Researcher: A tryptophan sits almost at the tip of the target's tail, just past a short, largely hydrophobic strand. The target is a peptidase M23 domain-containing protein from Actinomycetaceae: MLAGALSVSVAAWAGAAQPLRDAREPWLWPSGDPVPVARAFDDLEHNWLPGHRGVDLDVLVGSPVYAPADGTVVVAGVIVDRPVVSVSHGSVRSTFEPVEATVTPGDEVRKGDVIGHVASGHSPGALHWGVKSGPRTYHDPLRFLVGPIVLKPWE

The starting design is an 89-residue minibinder: DLYYDENLSKEESYLIKEAHFRLKRIVAKYSGDKKKFKEDLEELINFINKFRNAASLYIYLTVKFFYFLKKNKKVKKMLRELNLKPEIV

In silico complex, binder last:
């Protein structure tokens, strides 16, 4: 039962991903724990093409949203007609919608801090999470989540 | 259904099913032997962690793993009683 290991043990992929993971602590899922991804990021050839510029996470309305990494709140409020929270992590920014903020612009947050609660109005997958490094430069948020699973004491 | 199911190779799909079945067997076979349970769970976790460089597969493996733990009240209670908290670091 080892035939499947050939497709996932490709050494070239392992080498390409290491600088990002080695240089940075893995991010926390904004849901706290991994949840189903209702709609994935569209890895488009060009940044001007239409497509999904984040991921939609399958969580319940009212669920807490956690800061995926240390950062500074840069948006917390209604943009057009949706509540939005954005956190700058330095070179990149996370945006979460629709999210009723429990934080205020300028607040510093640590990885794992609650920054708001999922609001209604987005389906499928009640929480949209985007990661960007420029006005039209988007990244697949899931690439930031590849830390190892460990067993820790509950406390 | 997880969104990534149709984008995975046959081999990747097999690995996900194998990890899921192993987790179910570990839980089903628990007979009060905390050490054996922890060892089996650690072995499964180590197996999953080997795929960290295959991001899509790894994400799917971790989602399946934590979703099972979240959904299964017996396992949640067992992990708390054993003082074992799986998490991504």

Modeller: That tryptophan is Trp154, and the binder's C-terminal strand pairs with the target strand leading to it. Every structure and outcome here is a computer prediction, not a measurement. Each variant is compared with the parent sequence, the best design so far.

Researcher: In the binder, Ile45 rests on target Ile149 and Leu151, Asn49 and Arg52 hydrogen-bond to the target backbone at Ile149 and Val146, and Leu57 makes no steady contact. Is I45M/N49Q/R52V/L57F predicted to improve binding?

Modeller: No, predicted binding is worse, and no reliable pose emerges. Valine cannot supply arginine's side-chain hydrogen bond, which may contribute.

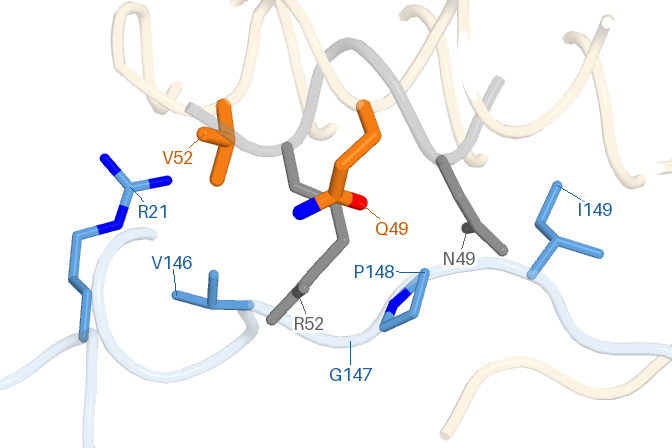
R52V and N49Q near target Val146 to Ile149, with old side chains gray, new ones orange and target residues blue. Throughout, dashed lines are the polar contacts of just the one model drawn; the text counts only contacts that most of the models share.

Researcher: What would you expect from N7K/H20Y/Y60N? None of those binder residues steadily touches the target.

Modeller: Probably much stronger binding, so this becomes the parent sequence. The new residues make no steady contact either, so the contacts leave the gain unexplained.

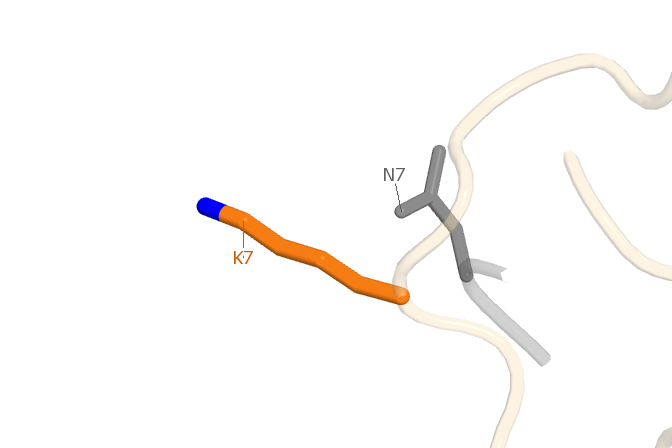
N7K, with no target residue close enough to draw.

Researcher: Binder Thr62 touches target Pro34 and Ile149, while Val63 nestles against target Trp29 and Pro34 to Pro36. Does T62V/V63F improve modelled recognition?

Modeller: No, it worsens sharply, and the binder's placement becomes uncertain. Phenylalanine may be too bulky for a spot that fits valine.

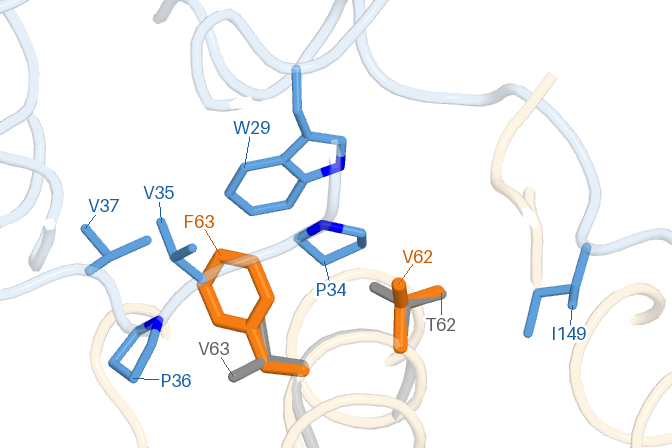
V63F and T62V overlaid on the earlier pose, near target Trp29, Pro34 to Val37 and Ile149.

Researcher: Binder Tyr58 lies against target Val146 and hydrogen-bonds to the Gly147 backbone. Binder Leu79 and Asn83 hydrogen-bond with target Trp154. Should Y58Q/L79I/N83E improve binding?

Modeller: No, predicted binding is far worse, with no trustworthy pose. Glutamine may not reproduce tyrosine's pairing of a flat ring with a hydroxyl.

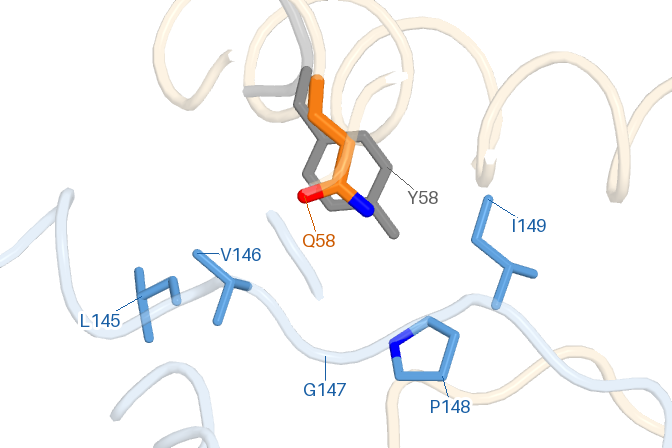
Y58Q overlaid on the earlier pose, near target Leu145 to Ile149.

Researcher: What would you expect of L2Y/Y58K/F66W/R80K? Besides Tyr58, it replaces Leu2, grazing target Pro36; Phe66, on target Asp33, Pro34 and Ile149; and Arg80, on target Trp154.

Modeller: Probably much weaker binding, without a settled pose. Losing the ring at 58 is again a suspect, though the larger tryptophan could also crowd position 66.

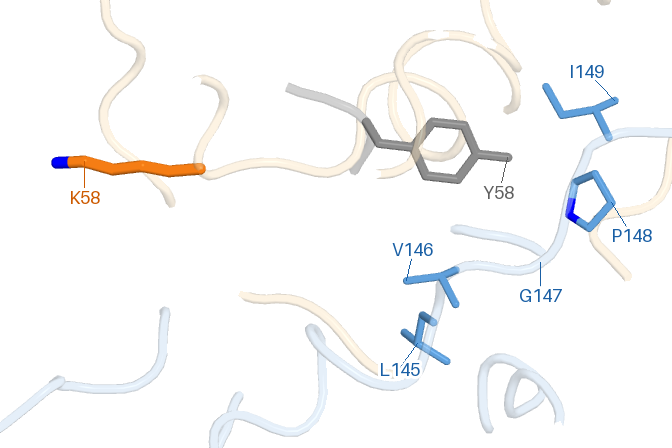
Y58K overlaid on the earlier pose, near target Leu145 to Ile149.

Researcher: Binder Ile45 and Phe65 both touch target Ile149, while Asn83 and Lys85 meet target Trp154. Does I45V/F65Y/N83R/K85L improve predicted recognition?

Modeller: No, it falls steeply, and no dependable complex forms. A shorter side chain at 45 and an added hydroxyl at 65 could both disturb the hydrophobic packing.

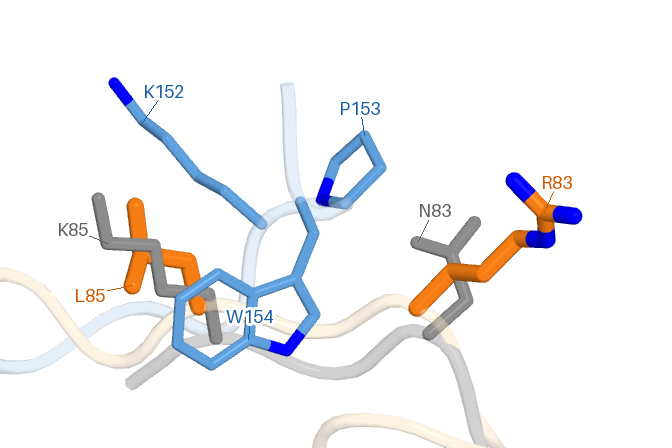
K85L and N83R overlaid on the earlier pose, near target Lys152 to Trp154.

Researcher: Binder Tyr4 hydrogen-bonds to target Asp140 and touches Leu142. Leu2 only brushes the target, and Tyr67 has no steady contact. Is L2Y/Y4W/Y67P predicted to improve binding?

Modeller: No, it comes out far worse. The binder shifts, its Trp4 lands on target Pro36, and its Leu79 loses the bond to target Trp154. Proline lacks the backbone NH a helix relies on, so it may distort the third helix.

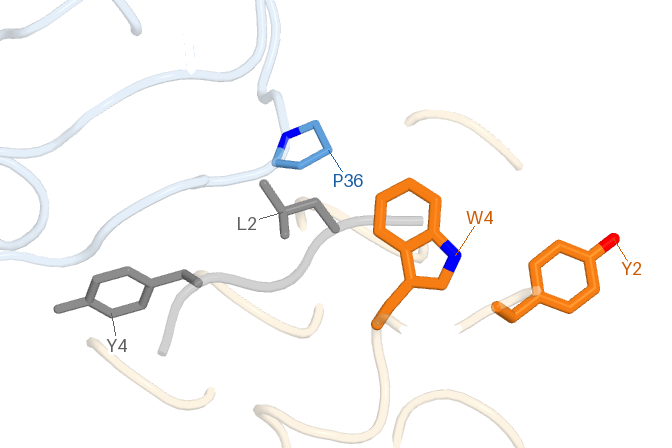
Y4W and L2Y near target Pro36, with the old binder overlaid on the new pose.

Researcher: What would you expect F65Y/R80V to do, with Phe65 on target Ile149 and Arg80 on target Trp154?

Modeller: Probably weaken binding greatly, and the pose is unresolved. Both variants with Tyr65 fare badly, suggesting that a hydroxyl is unwelcome there, though neither isolates it.

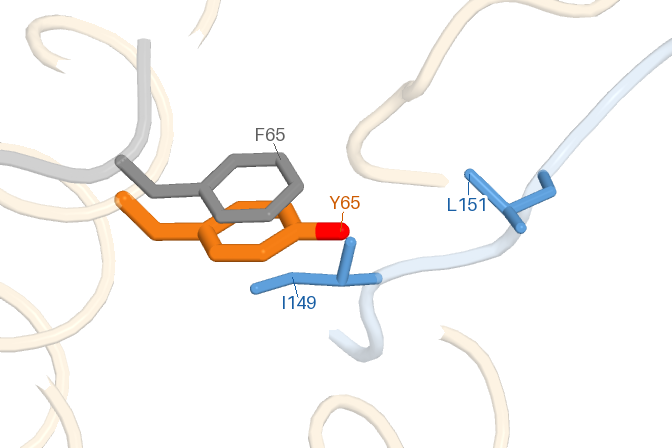
F65Y near target Ile149 and Leu151.

Researcher: Binder Glu87 pairs backbones with target Val150 and forms a salt bridge with target Lys152. Does V63R/R80A/E87N, which also replaces Val63 beside target Trp29 and Arg80 beside target Trp154, improve modelled recognition?

Modeller: No, it is far poorer, with no convincing placement. Asparagine lacks the charge for that salt bridge, and arginine probably suits the hydrophobic patch at 63 badly.

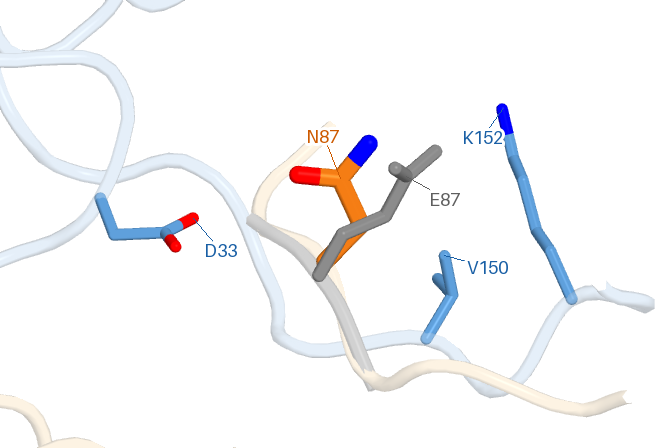
E87N overlaid on the earlier pose, near target Asp33, Val150 and Lys152.

Researcher: Should D5H/I59M/E87Y improve binding? Asp5 has no steady contact, Ile59 touches target Trp29 and Leu142, and Glu87 holds that salt bridge.

Modeller: No, predicted binding drops heavily, and the pose is uncertain. Removing the negative charge opposite target Lys152 is again a plausible cause.

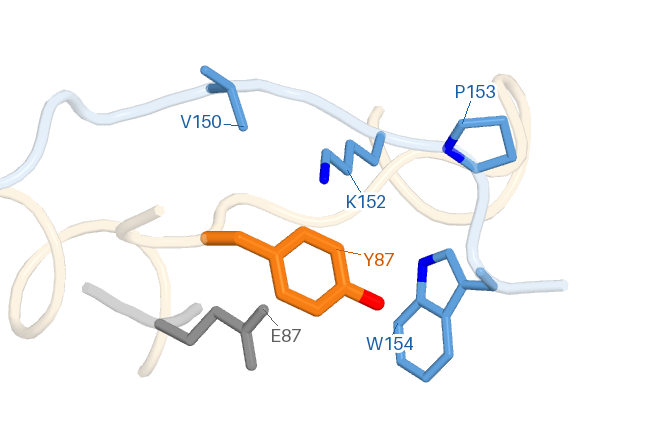
E87Y near target Val150 and Lys152 to Trp154.

Researcher: Binder Asn49 hydrogen-bonds to the backbone of target Ile149, and Leu84 rests on target Leu151. What would you expect from N49L/L84A?

Modeller: Probably far weaker binding, with no reliable arrangement. Leucine's side chain cannot make that bond and alanine offers less hydrophobic surface, so either could be responsible.

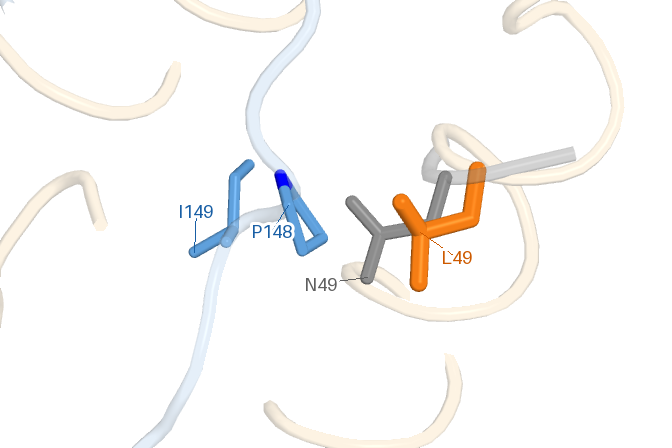
N49L overlaid on the earlier pose, near target Pro148 and Ile149.

Researcher: Does Y4I/A55P/T62Q/K85R improve predicted recognition? Tyr4 bonds to target Asp140, Ala55 lacks steady contact, Thr62 touches target Pro34 and Ile149, and Lys85 pairs backbones with target Lys152 while lying on Trp154.

Modeller: Yes, it improves, and this is the new parent sequence. Binder Gln62 hydrogen-bonds to target Trp29 and the Leu145 backbone, Arg85 keeps lysine's contacts, and Ile4 and Pro55 graze target Val37 and Arg143, respectively. Glutamine's longer polar reach is a plausible but unisolated explanation. Binder Arg80 leaves target Trp154, so that contact looks dispensable.

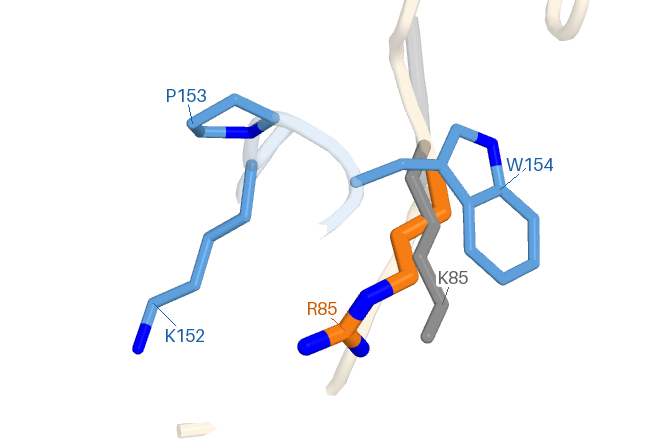
K85R near target Lys152 to Trp154.

Researcher: K7N/Q62V/V63A/R85K replaces Lys7, which has no steady contact, that bonded Gln62, Val63 on target Trp29, Val35 and Pro36, and Arg85 on target Trp154. Is it predicted to improve binding?

Modeller: No, it is much worse, and the binder finds no clear pose. Valine cannot make glutamine's bonds, and alanine probably underfills position 63.

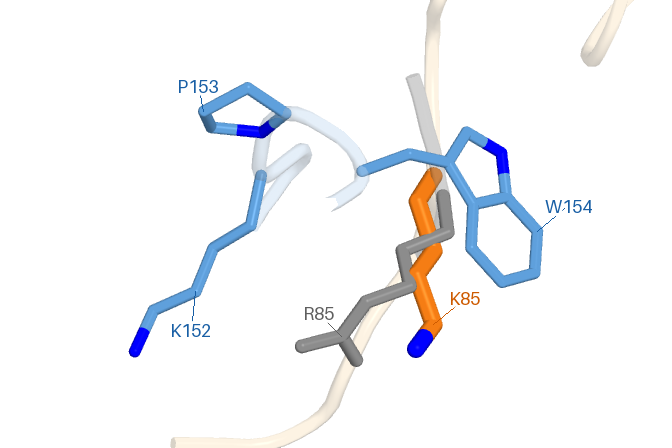
R85K overlaid on the earlier pose, near target Lys152 to Trp154.

Researcher: What would you expect of S56L/V63T/Y67Q? Of these, only Val63 steadily touches the target, around Trp29.

Modeller: Probably much weaker binding. The pose shifts: binder Leu56 meets target Val37 and Leu142, Thr63 and Gln67 make no steady contact, and Arg52 loses its bond to target Val146. Threonine resembles valine in shape, so its polarity may be the trouble, or the added leucine may displace the helix.

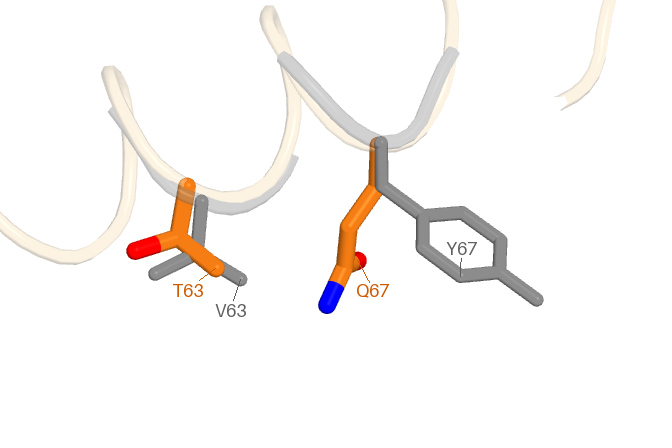
V63T and Y67Q, with the old binder overlaid on the new pose and no target residue close enough to draw.

Researcher: Binder Ile59 touches target Trp29, Leu142 and Leu145, while Tyr67 has no steady partner. Does I59A/Y67Q improve modelled recognition?

Modeller: Yes, it improves, and both replacements enter the parent sequence. Ala59 still touches target Trp29 and Leu142, and Gln67 reaches target Pro36. Elsewhere, binder Pro55 gains target Leu142, and Lys7 bonds to the backbone of target Phe41. A smaller residue at 59 may let the helix settle better, though Gln67 could share the credit.

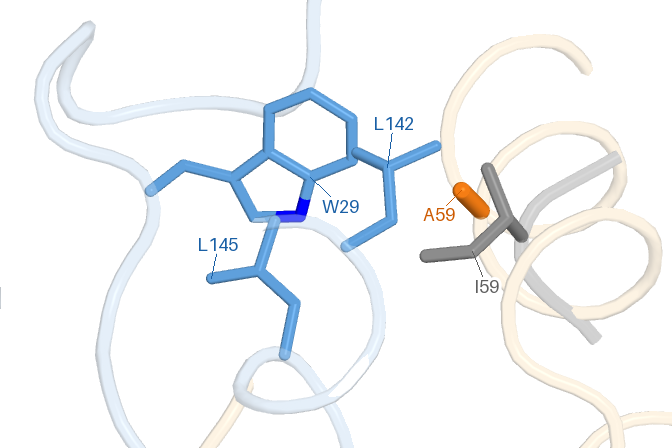
I59A near target Trp29, Leu142 and Leu145.

Researcher: Should Y58V/Q62L/R85Q/V89A improve binding? Tyr58 and Gln62 hydrogen-bond to the target, Arg85 lies on its Trp154, and Val89 covers its Pro148 and Val150.

Modeller: No, predicted binding is far worse. Val58 and Leu62 touch target Val146, but the hydrogen bonds at both positions vanish, as does binder Arg52's. Gln85 keeps its contacts, while Ala89 retains backbone pairing but stops packing against target Pro148. Hydrophobic contact apparently cannot make up for those bonds.

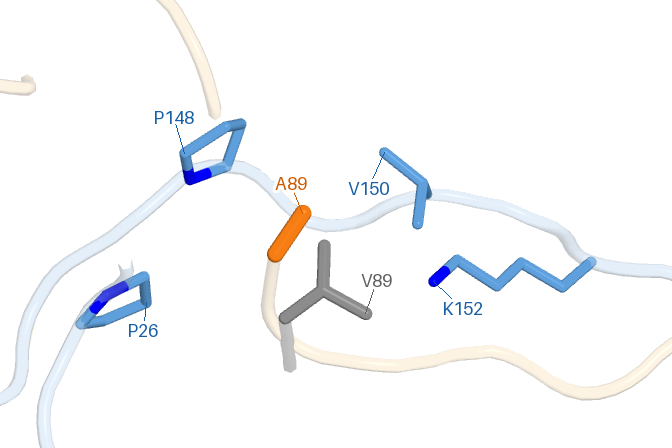
V89A near target Pro26, Pro148, Val150 and Lys152.

Researcher: Binder Lys7 now also forms a salt bridge with target Asp42, while Gln62 bonds to target Trp29 and Leu145, and Arg85 lies on target Trp154. What would you expect from K7N/Q62S/R85K?

Modeller: Probably weaker binding. Asn7 has no steady contact, and Lys85 keeps arginine's. Ser62 still touches target Pro34 but seems too short for glutamine's hydrogen bonds.

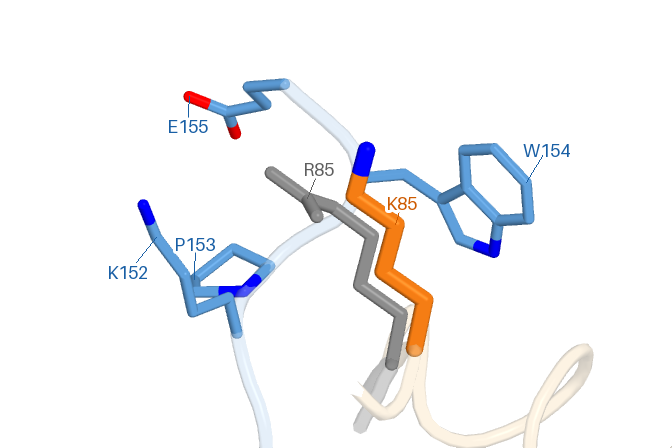
R85K near target Lys152 to Glu155.

Researcher: Does K7N/Y20H/R85K/P86V improve predicted recognition? Alongside those same replacements at 7 and 85, it changes Tyr20, which lacks steady contact, and Pro86, which rests on target Leu151.

Modeller: No, it is essentially unaffected, and the parent sequence stays. Asn7 only brushes target Ala40, His20 has no steady contact, Lys85 preserves the strand pairing, and Val86 skims target Ile149 to Leu151. Since K7N and R85K are tolerated here, Q62S is the likelier cause of the previous decline.

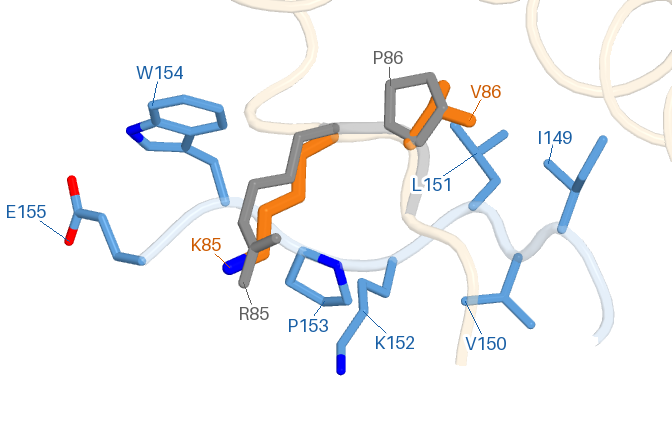
R85K and P86V near target Ile149 to Glu155.

Researcher: Which design comes out best overall?

Modeller: The one carrying Y4I/N7K/H20Y/A55P/I59A/Y60N/T62Q/Y67Q/K85R. It is predicted to bind far better than the start, with a confidently modelled interface: DLYIDEKLSKEESYLIKEAYFRLKRIVAKYSGDKKKFKEDLEELINFINKFRNAPSLYANLQVKFFQFLKKNKKVKKMLRELNLRPEIV

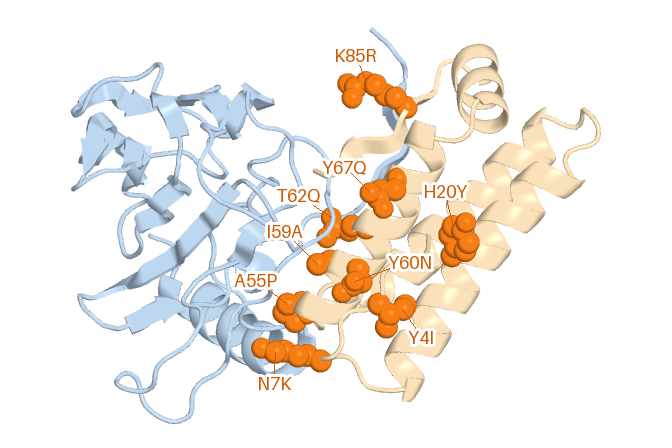
The whole final complex, with the target pale blue, the binder pale orange and side chains that differ from the start as orange spheres.

Researcher: So what does this target want from a binder?

Modeller: The predictions favor a strand paired along the target's Pro148 to Trp154, with binder Glu87 supplying a negative charge opposite target Lys152. Hydrophobic binder residues, including Ile45, Phe65, Phe66 and Leu84, cover target Ile149 and Leu151, while Asn49, Arg52 and Tyr58 hydrogen-bond to exposed target backbone.

Around target Trp29, they favor a small residue at binder position 59, glutamine's long polar side chain at 62 and a compact hydrophobic valine at 63. Position 85 accepts lysine or arginine, and Lys7's salt bridge appears optional.

They argue against swapping those hydrogen-bonding side chains for aliphatic ones, changing the size or polarity of Val63, adding a hydroxyl at 65, neutralizing Glu87 or putting proline at 67. Because the replacements come in groups, each preference remains an inference.